User: How does an antibody grip a site made of loops that are crowded with acidic side chains, yet dotted with arginines and aromatic rings? The target is an archaeal pentapeptide repeat-containing protein.

Target: MEIEQHGKTYEIKPGADLKGANLERADLKGANLERADLLGADLYFANLKEADLRGADLQEANLLGANLKGAYLEEADLEGANLYGAYLEEADLLGANLKEADLREANLFLANLYLADLYRANLYLADLYRANLREADLKEANLEGANLEGANLEGAVLEGAHLKEANLEGAHLEDILYSTETQYSEGSILDNYIKRQPER

Starting antibody Fv: VH: EVQLVESGGGLVQPGGSLRLSCAASGFTISDYRMHWVRQAPGKGLEWVAYIRAKSGVTSYADSVKGRFTISADTSKNTAYLQMNSLRAEDTAVYYCARDDIFVGGNFAYWGQGTLVTVSS VL: DIQMTQSPSSLSASVGDRVTITCRASQSEFIDVAWYQQKPGKAPKLLIYSNNKLLSGVPSRFSGSRSGTDFTLTISSLQPEDFATYYCQQGYNTYYGATFGQGTKVEIK

Computed backbone of the complex, before any changes:
Amino acid sequence: MEIEQHGKTYEIKPGADLKGANLERADLKGANLERADLLGADLYFANLKEADLRGADLQEANLLGANLKGAYLEEADLEGANLYGAYLEEADLLGANLKEADLREANLFLANLYLADLYRANLYLADLYRANLREADLKEANLEGANLEGANLEGAVLEGAHLKEANLEGAHLEDILYSTETQYSEGSILDNYIKRQPER
Amino acid sequence: EVQLVESGGGLVQPGGSLRLSCAASGFTISDYRMHWVRQAPGKGLEWVAYIRAKSGVTSYADSVKGRFTISADTSKNTAYLQMNSLRAEDTAVYYCARDDIFVGGNFAYWGQGTLVTVSS
Amino acid sequence: DIQMTQSPSSLSASVGDRVTITCRASQSEFIDVAWYQQKPGKAPKLLIYSNNKLLSGVPSRFSGSRSGTDFTLTISSLQPEDFATYYCQQGYNTYYGATFGQGTKVEIK
Repeated sequence: MEIEQHGKTYEIKPGADLKGANLERADLKGANLERADLLGADLYFANLKEADLRGADLQEANLLGANLKGAYLEEADLEGANLYGAYLEEADLLGANLKEADLREANLFLANLYLADLYRANLYLADLYRANLREADLKEANLEGANLEGANLEGAVLEGAHLKEANLEGAHLEDILYSTETQYSEGSILDNYIKRQPER
Repeated sequence: EVQLVESGGGLVQPGGSLRLSCAASGFTISDYRMHWVRQAPGKGLEWVAYIRAKSGVTSYADSVKGRFTISADTSKNTAYLQMNSLRAEDTAVYYCARDDIFVGGNFAYWGQGTLVTVSS
Repeated sequence: DIQMTQSPSSLSASVGDRVTITCRASQSEFIDVAWYQQKPGKAPKLLIYSNNKLLSGVPSRFSGSRSGTDFTLTISSLQPEDFATYYCQQGYNTYYGATFGQGTKVEIK
């Protein structure tokens, strides 16, 4: 598959070399980009709905406002990527590297983040309604104001995470890891959960 | 504690070159985007460039593309700005800054700046 | 490209006055604004991020707000240490770097 963007032709295939490519607003719906090199690529408002990005390198990529609904992102490298306002509803991010990613206001409704690495990721006001965050690493992540209603956080690492104003109604909190530096609202569901834990 | 110290500013002729340094302490620069922001005398702030040393990704303002090169030496925890083909309008105080994802990618940490003067 | 249009360019006010500074973004969606204070001969200092979040240690007389594409910095009761130049900055699309407003100089009458 080939696409023409901004006067350049790009080959869209597994393992494609798309480093730094200008793919702004590109139509990549259902594209096969498994293990593609998209380091620093500009995917501003691109359509990646149901695209195969398993194991792709998306470090530092611009995915602001991109449509990633139902995308396959298992083990993709998204470290430092800009995902502000991205649409990730039902995306599969199993084991993805999202360290220091900007996910502010991202829509992660029903996303699979099982074993995802979200160390220091910014999820301010993100919508994580019923997302699967089992065993996700959220150490030092910013979840202030995020919607975690019904989310599965079983075994998640929340040491140093910022959860003030987060909605945790119906969230599964069994076996979470937390520290004295984990921030949460007084009287919140997380506050009440922590107070009921046996001393270990 | 986080500290940024710029150096290498001075007087240079038009068409000349200068290399600025930003020595960082209290954090590892490869974990962050490092920026240069300049301010001409009596004027506002103008972003110049950034580098993410870990990935090698760089970005430049249109006003400096092709003339300036941002780089980093992670073994020295130092960012650099190589400025070539300097013009009078490049005269400014040059600040090094670190963005912080927790404050929206905004600049919580700045150096004190180094003055570059481009004049005959 | 995102443009930040800041107004006024300068203003004069007395200690105790309520001061407002406005920044208008060229886009309406996914907008996030920071505010900086800069005193002569000093580096800028971040005051507010994410439109209305006060950085730790910043006095509570500073506040930020948003109405559509208009973003406002307010100083509820101006103090002698508050005369400075103030800049807005978009925090929306950091991939392309940063965009600053032109600045507002606040002078004491």

Expert: It has to accommodate both kinds of charge while covering the nonpolar patches between them. All structures and binding effects here are model predictions, not experimental findings. Numbering is sequential along each chain. Antibody residues are marked heavy or light, and the rest belong to the target.

User: Heavy F102, in CDR-H3, rests against target R120 and N142. How does the F102L mutant compare with the start?

Expert: It is predicted to bind more tightly and becomes the best design so far. Leucine keeps R120 and leaves N142. Heavy D100 gains a salt bridge to R120, and heavy R33 engages E60 and the G80 backbone, though some light-chain contacts vanish. The smaller side chain may let the heavy chain settle closer.

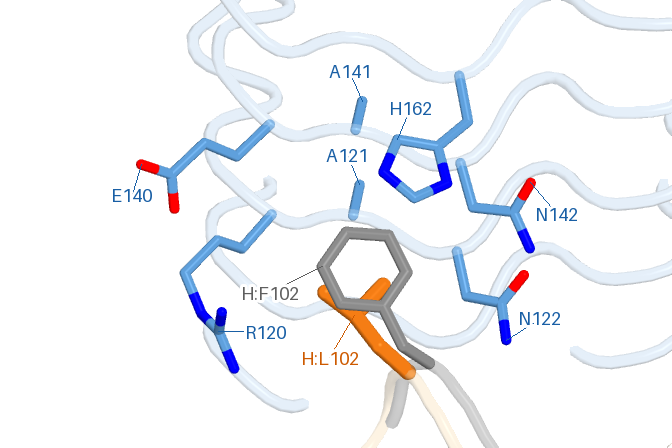
Heavy F102L near target R120 and N142, with the old side chain gray, the new one orange and target residues blue. Each close-up shows one of several predicted models, with close polar atoms joined by dashes; the description keeps to bonds found in a majority of the models.

User: Light Q27 grazes Y44, light D32 pairs with R104, and light Y95 has no stable contact. Is light Q27Y/D32M/Y95L good or bad for binding?

Expert: Neither, by prediction, so it is not kept. Methionine lies against Y84, R104, E105 and Y124, leucine reaches D42, and the new tyrosine still only grazes Y44. The added packing may offset the loss of the salt bridge and of light Y92's contacts.

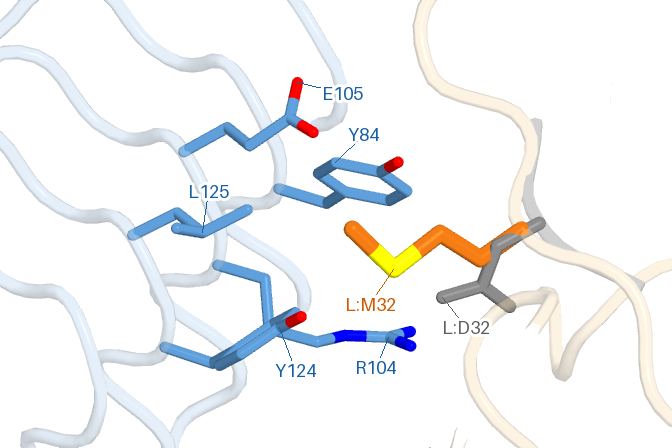
Light D32M with target Y84, R104, E105 and Y124.

User: Heavy Y32 brushes R120, and heavy S55 brushes L39, Q59 and E60. Does heavy Y32E/S55A do anything to binding?

Expert: Yes, it weakens predicted binding and is dropped. Alanine sits much as serine does, glutamate finds no partner, and the bond from heavy R33 to G80 disappears. Extra negative charge may suit this acidic surface poorly, but neither edit is isolated.

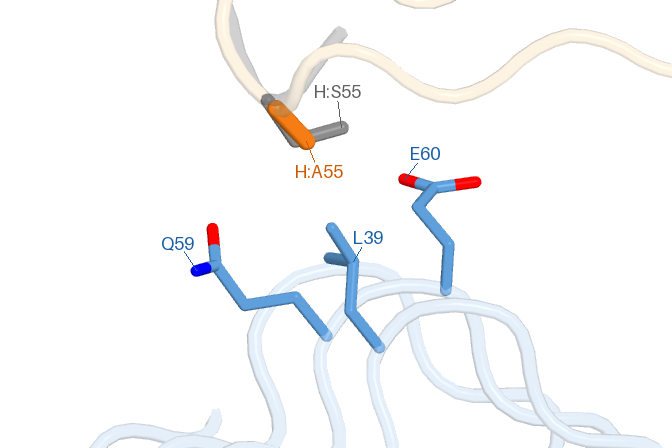
Heavy S55A beside target L39, Q59 and E60.

User: Heavy R33 forms a salt bridge with E60 and hydrogen-bonds to the G80 backbone. Is binding impaired by R33Y?

Expert: Yes, severely in the prediction, so arginine stays. The mutant has no reliable binding position. Tyrosine probably cannot replace a side chain that offers both positive charge and several hydrogen-bond donors.

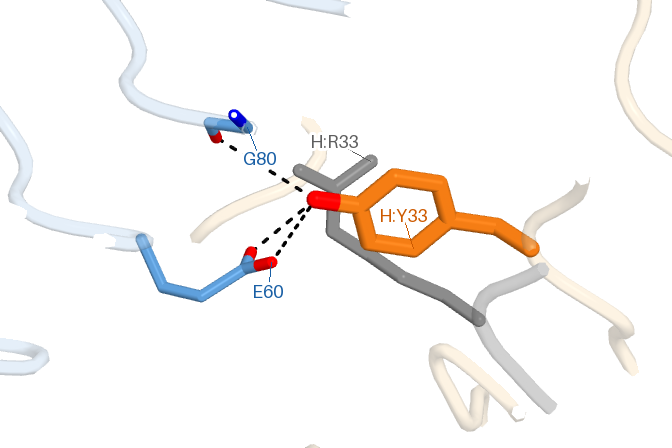
Heavy R33Y with target E60 and G80.

User: Heavy D31 makes only glancing contact with target E100. Would D31E strengthen the grip?

Expert: No, predicted binding stays roughly where it is, and the edit is not adopted. The longer acid approaches E79, a like charge, apparently at little cost in this peripheral spot.

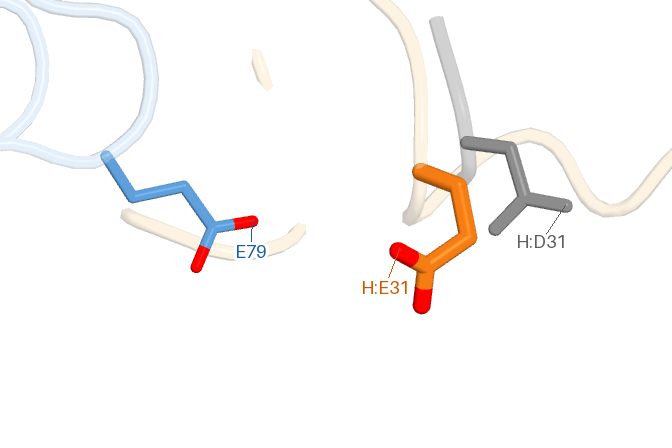
Heavy D31E near target E79.

User: Light Y92 lies against L64 and Y84, with a backbone hydrogen bond to N82, while light Y95 lacks a steady partner. How does light Y92A/Y95P compare with the best design so far?

Expert: It is predicted to bind more tightly, and both edits carry forward. Alanine retains the N82 bond and proline meets N62, although heavy R52 loses its salt bridge to E100. Shedding bulk or stiffening CDR-L3 could explain the gain, but the two effects cannot be separated.

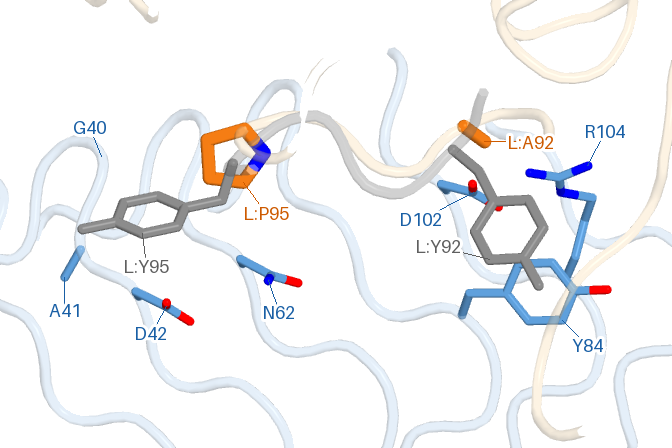
Light Y92A/Y95P with target residues including D42, N62 and Y84.

User: Heavy G105 has no lasting target contact. Is G105N good or bad?

Expert: Neither in the model, so glycine remains for now. Asparagine hydrogen-bonds to target D102, and heavy R52 regains E100. These polar contacts may only repay the cost of displacing water.

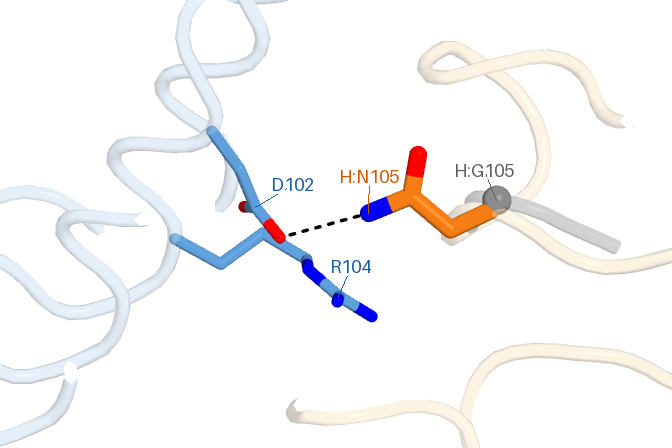
Heavy G105N with target D102 and R104.

User: Light S50 just reaches R104. Does S50T do anything?

Expert: Not really; it is predicted to be neutral and is left out. Threonine leans on Y124, and heavy R52 again reaches E100, but one added methyl group seems to count for little.

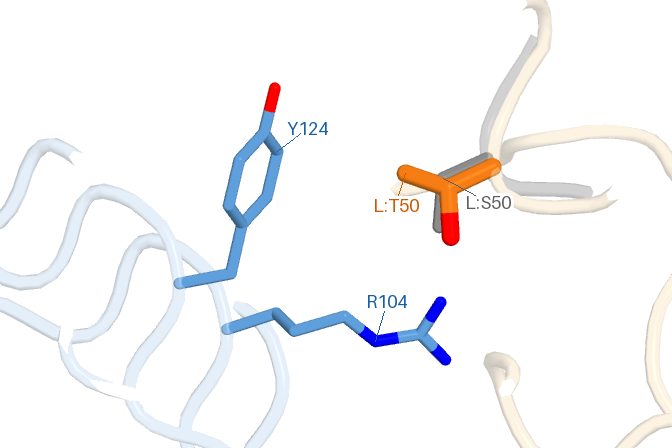
Light S50T with target R104 and Y124.

User: Heavy I101 packs against target E100 and D102, and its backbone bonds to N122. Heavy Y32 and S55 touch the target only lightly. Is binding impaired by heavy Y32L/S55G/I101T?

Expert: Yes, predicted binding falls sharply, and the mutant is discarded. Threonine keeps D102 and N122 and bonds to the E100 backbone, while leucine and glycine make marginal contacts. That hardly explains the drop, though partly burying a hydroxyl or loosening CDR-H2 with glycine might contribute.

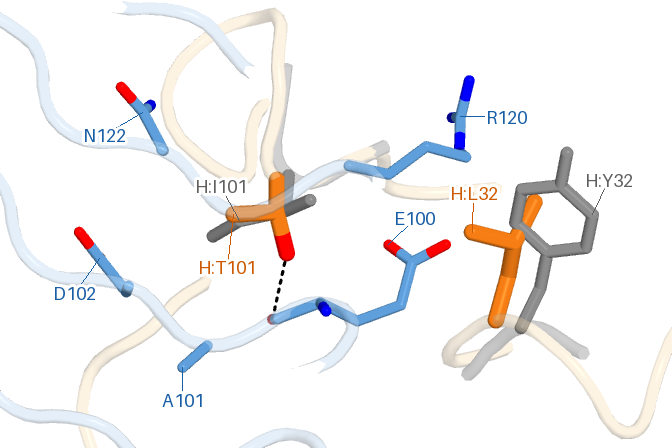
Heavy I101T and Y32L near target E100, D102, R120 and N122.

User: Light A92 bonds to N82 through its backbone. Would A92V strengthen the grip?

Expert: No, the expected strength is about the same, so alanine stays. Valine only skims N82, which suggests that this hydrogen bond is not decisive.

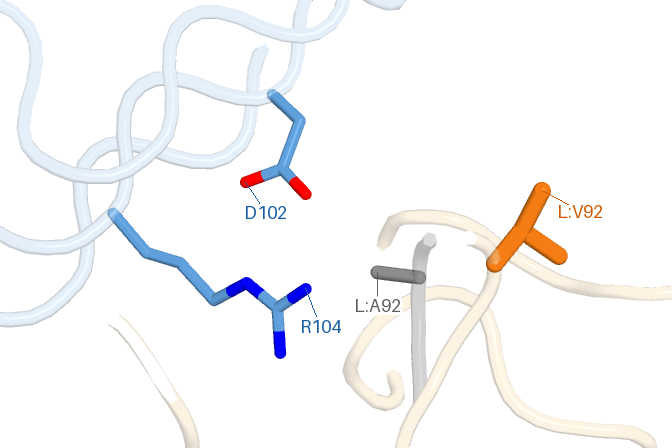
Light A92V with target D102 and R104.

User: Heavy V57 covers L39, G40 and E60, and heavy I101 still contacts E100, D102 and N122. How does heavy V57T/I101L compare with the best design so far?

Expert: It is predicted to bind far more weakly and is set aside. No dependable arrangement of the complex emerges. Threonine brings polarity to a packing position, and leucine branches farther from the backbone than isoleucine; either could spoil the fit.

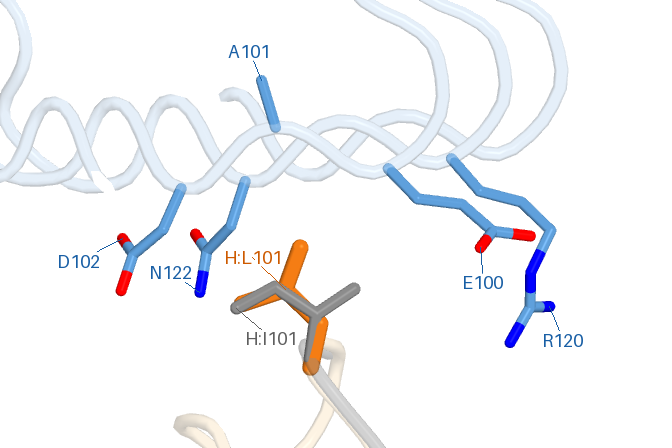
Heavy I101L with target E100, D102, R120 and N122.

User: Heavy R52 forms salt bridges with E60 and E79, light D32 forms one with R104, and heavy I101 sits as before. Is heavy R52F/I101L with light D32W good or bad?

Expert: Very bad, by prediction, and none of it is kept. The model cannot place the antibody with confidence. Trading charged partners for rings is a plausible cause, but I101L also occurs in the previous mutant, so the blame is uncertain.

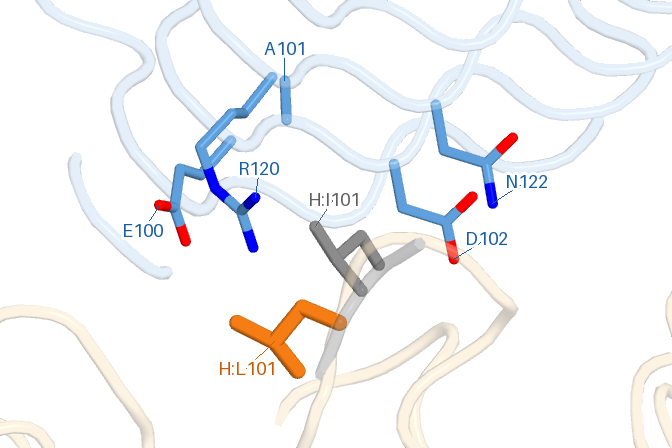
Heavy I101L, laid onto the earlier design's pose, near target E100, D102 and N122.

User: Heavy I101 lies on target E100 and D102, heavy G105 is unengaged, and light Y96 rests on N62. Does heavy I101V/G105N with light Y96W do anything?

Expert: Yes, it strengthens predicted binding and becomes the best design so far. Valine preserves isoleucine's contacts, asparagine bonds to D102, tryptophan covers N62, and heavy L102 now also reaches N122. G105N alone is neutral, so the gain probably involves a snugger valine, the broader ring, or the combination.

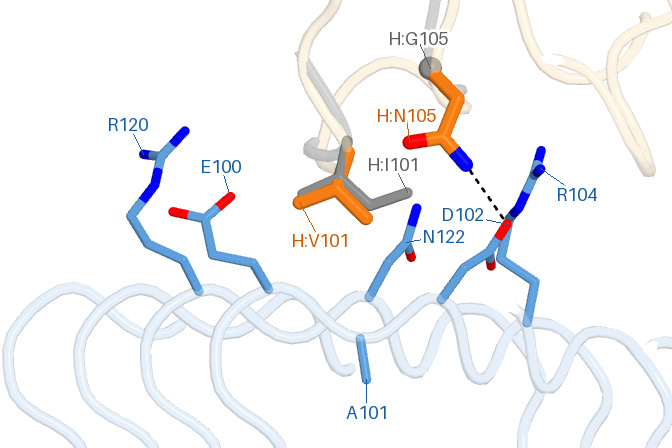
Heavy I101V/G105N with target E100, D102, R104 and N122.

User: Light D32 pairs with R104, light S50 now hydrogen-bonds to it, and light A92 contacts N82 and Y84. Is binding impaired by light D32Y/S50L/A92M?

Expert: Yes, greatly in the model, so these edits are dropped. Tyrosine spreads over Y84, R104, E105 and Y124 and bonds to E105. Leucine presses on R104, methionine hardly reaches N82, and light W96 shifts from N62 to Y44. The earlier mutant containing light D32M tolerates losing the salt bridge, so the trouble may be combined bulk or removing both polar partners from R104.

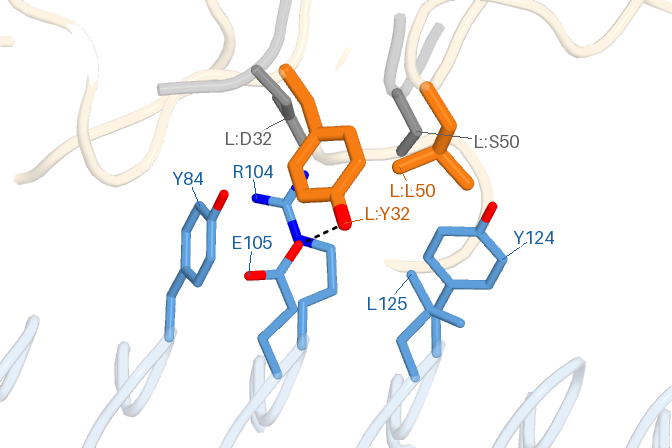
Light D32Y/S50L with target Y84, R104, E105 and Y124.

User: Heavy V101 contacts E100, D102 and N122, heavy L102 contacts R120 and N122, and light W96 covers N62. Would heavy V101I/L102F with light W96Y strengthen the grip?

Expert: No, restoring these starting residues greatly weakens the predicted grip, and they are not kept. Isoleucine shifts toward R120, phenylalanine moves to E140, N142 and H162, and tyrosine turns to G80 and N82. The larger CDR-H3 side chains may push the loop out of place, consistent with the earlier gain from heavy F102L alone.

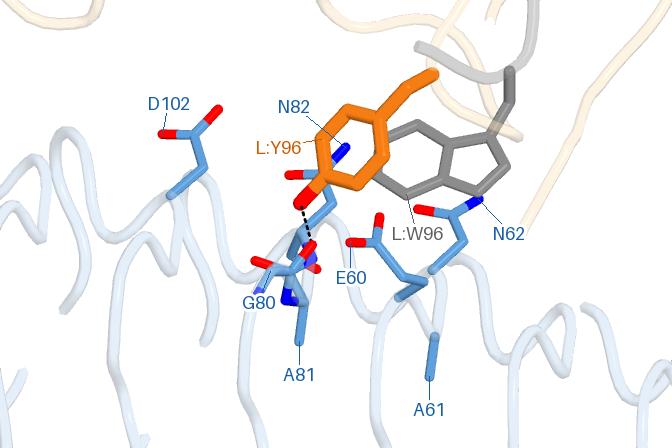
Light W96Y with target N62, G80 and N82.

User: Heavy Y50 hydrogen-bonds to E60, and heavy L102 lies against R120 and N122. How does heavy Y50F/L102A compare with the best design so far?

Expert: It is expected to bind much more weakly and is discarded. Neither new residue holds a stable contact. Phenylalanine lacks the hydroxyl for E60, and alanine is probably too short to reach R120, though their shares of the loss are unknown.

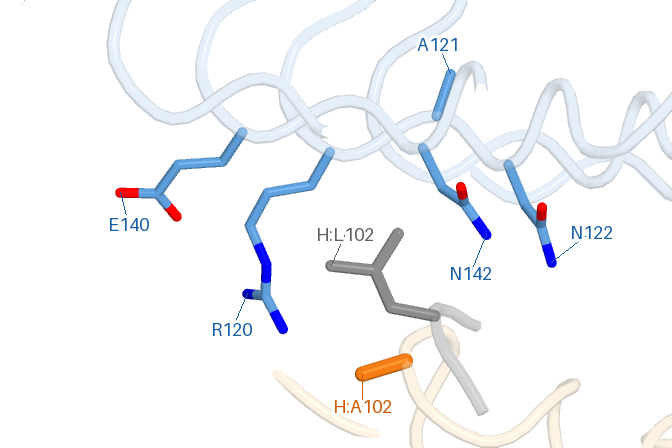
Heavy L102A near target R120 and N122.

User: Heavy Y32 brushes R120, heavy R33 holds E60 and G80, and light F30 nestles among F45, L64, G65, Y84 and G85. Is heavy Y32W/R33F with light F30E good or bad?

Expert: Very bad in the prediction, so it is not adopted. No trustworthy docking results. As with heavy R33Y, a ring replaces the arginine, which may be enough by itself. Putting glutamate on a nonpolar patch probably adds to the damage.

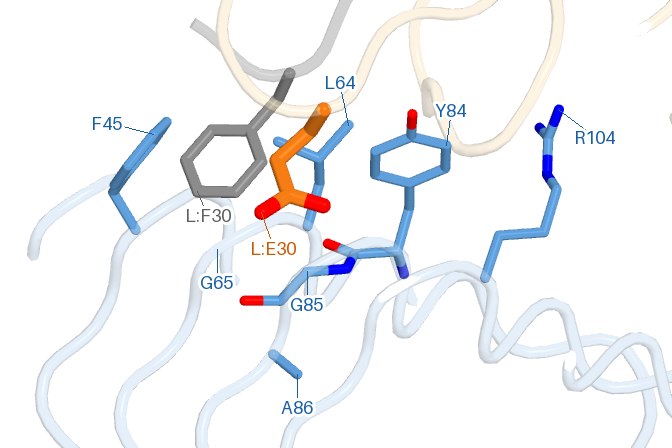
Light F30E, laid onto the earlier design's pose, with target F45, L64, G65, Y84 and G85.

User: Which design is best overall?

Expert: The one carrying heavy I101V/F102L/G105N and light Y92A/Y95P/Y96W. It is predicted to bind far better than the start, with moderate confidence in the modelled interface.

Final antibody Fv: VH: EVQLVESGGGLVQPGGSLRLSCAASGFTISDYRMHWVRQAPGKGLEWVAYIRAKSGVTSYADSVKGRFTISADTSKNTAYLQMNSLRAEDTAVYYCARDDVLVGNNFAYWGQGTLVTVSS VL: DIQMTQSPSSLSASVGDRVTITCRASQSEFIDVAWYQQKPGKAPKLLIYSNNKLLSGVPSRFSGSRSGTDFTLTISSLQPEDFATYYCQQGANTPWGATFGQGTKVEIK

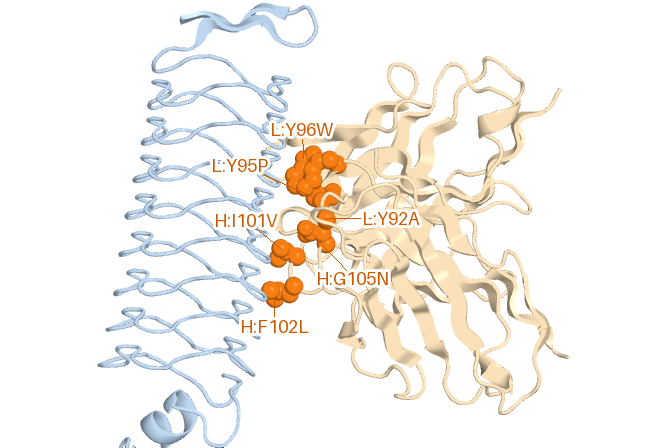
The final complex, with the target pale blue, the antibody pale orange and side chains that differ from the start as orange spheres.

User: What does this target want from a binder?

Expert: The predictions favor positive charges and hydrogen-bond donors around target E60 and E79. Heavy R33 has the clearest support, alongside heavy Y50, R52 and K54, with heavy V57 packing nearby. In CDR-H3 they favor heavy D100 opposite R120, followed by modest nonpolar side chains, heavy V101 and L102. Leucine's advantage over phenylalanine is the one gain traced to a single edit.

On the light chain, the favored design sets F30 on the target's F45, L64 and Y84 patch, gives R104 polar partners in light D32 and S50, and pairs light K53 with E144. Its CDR-L3 has a small residue at 92, proline at 95 and tryptophan at 96, though that support comes mainly from combined edits.

Above all, the predictions argue against aromatic replacements for heavy R33. Less certainly, they disfavor losing heavy R52, putting leucine or threonine at heavy 101, shrinking heavy 102 to alanine, charging light 30, or crowding target R104 with several bulky residues.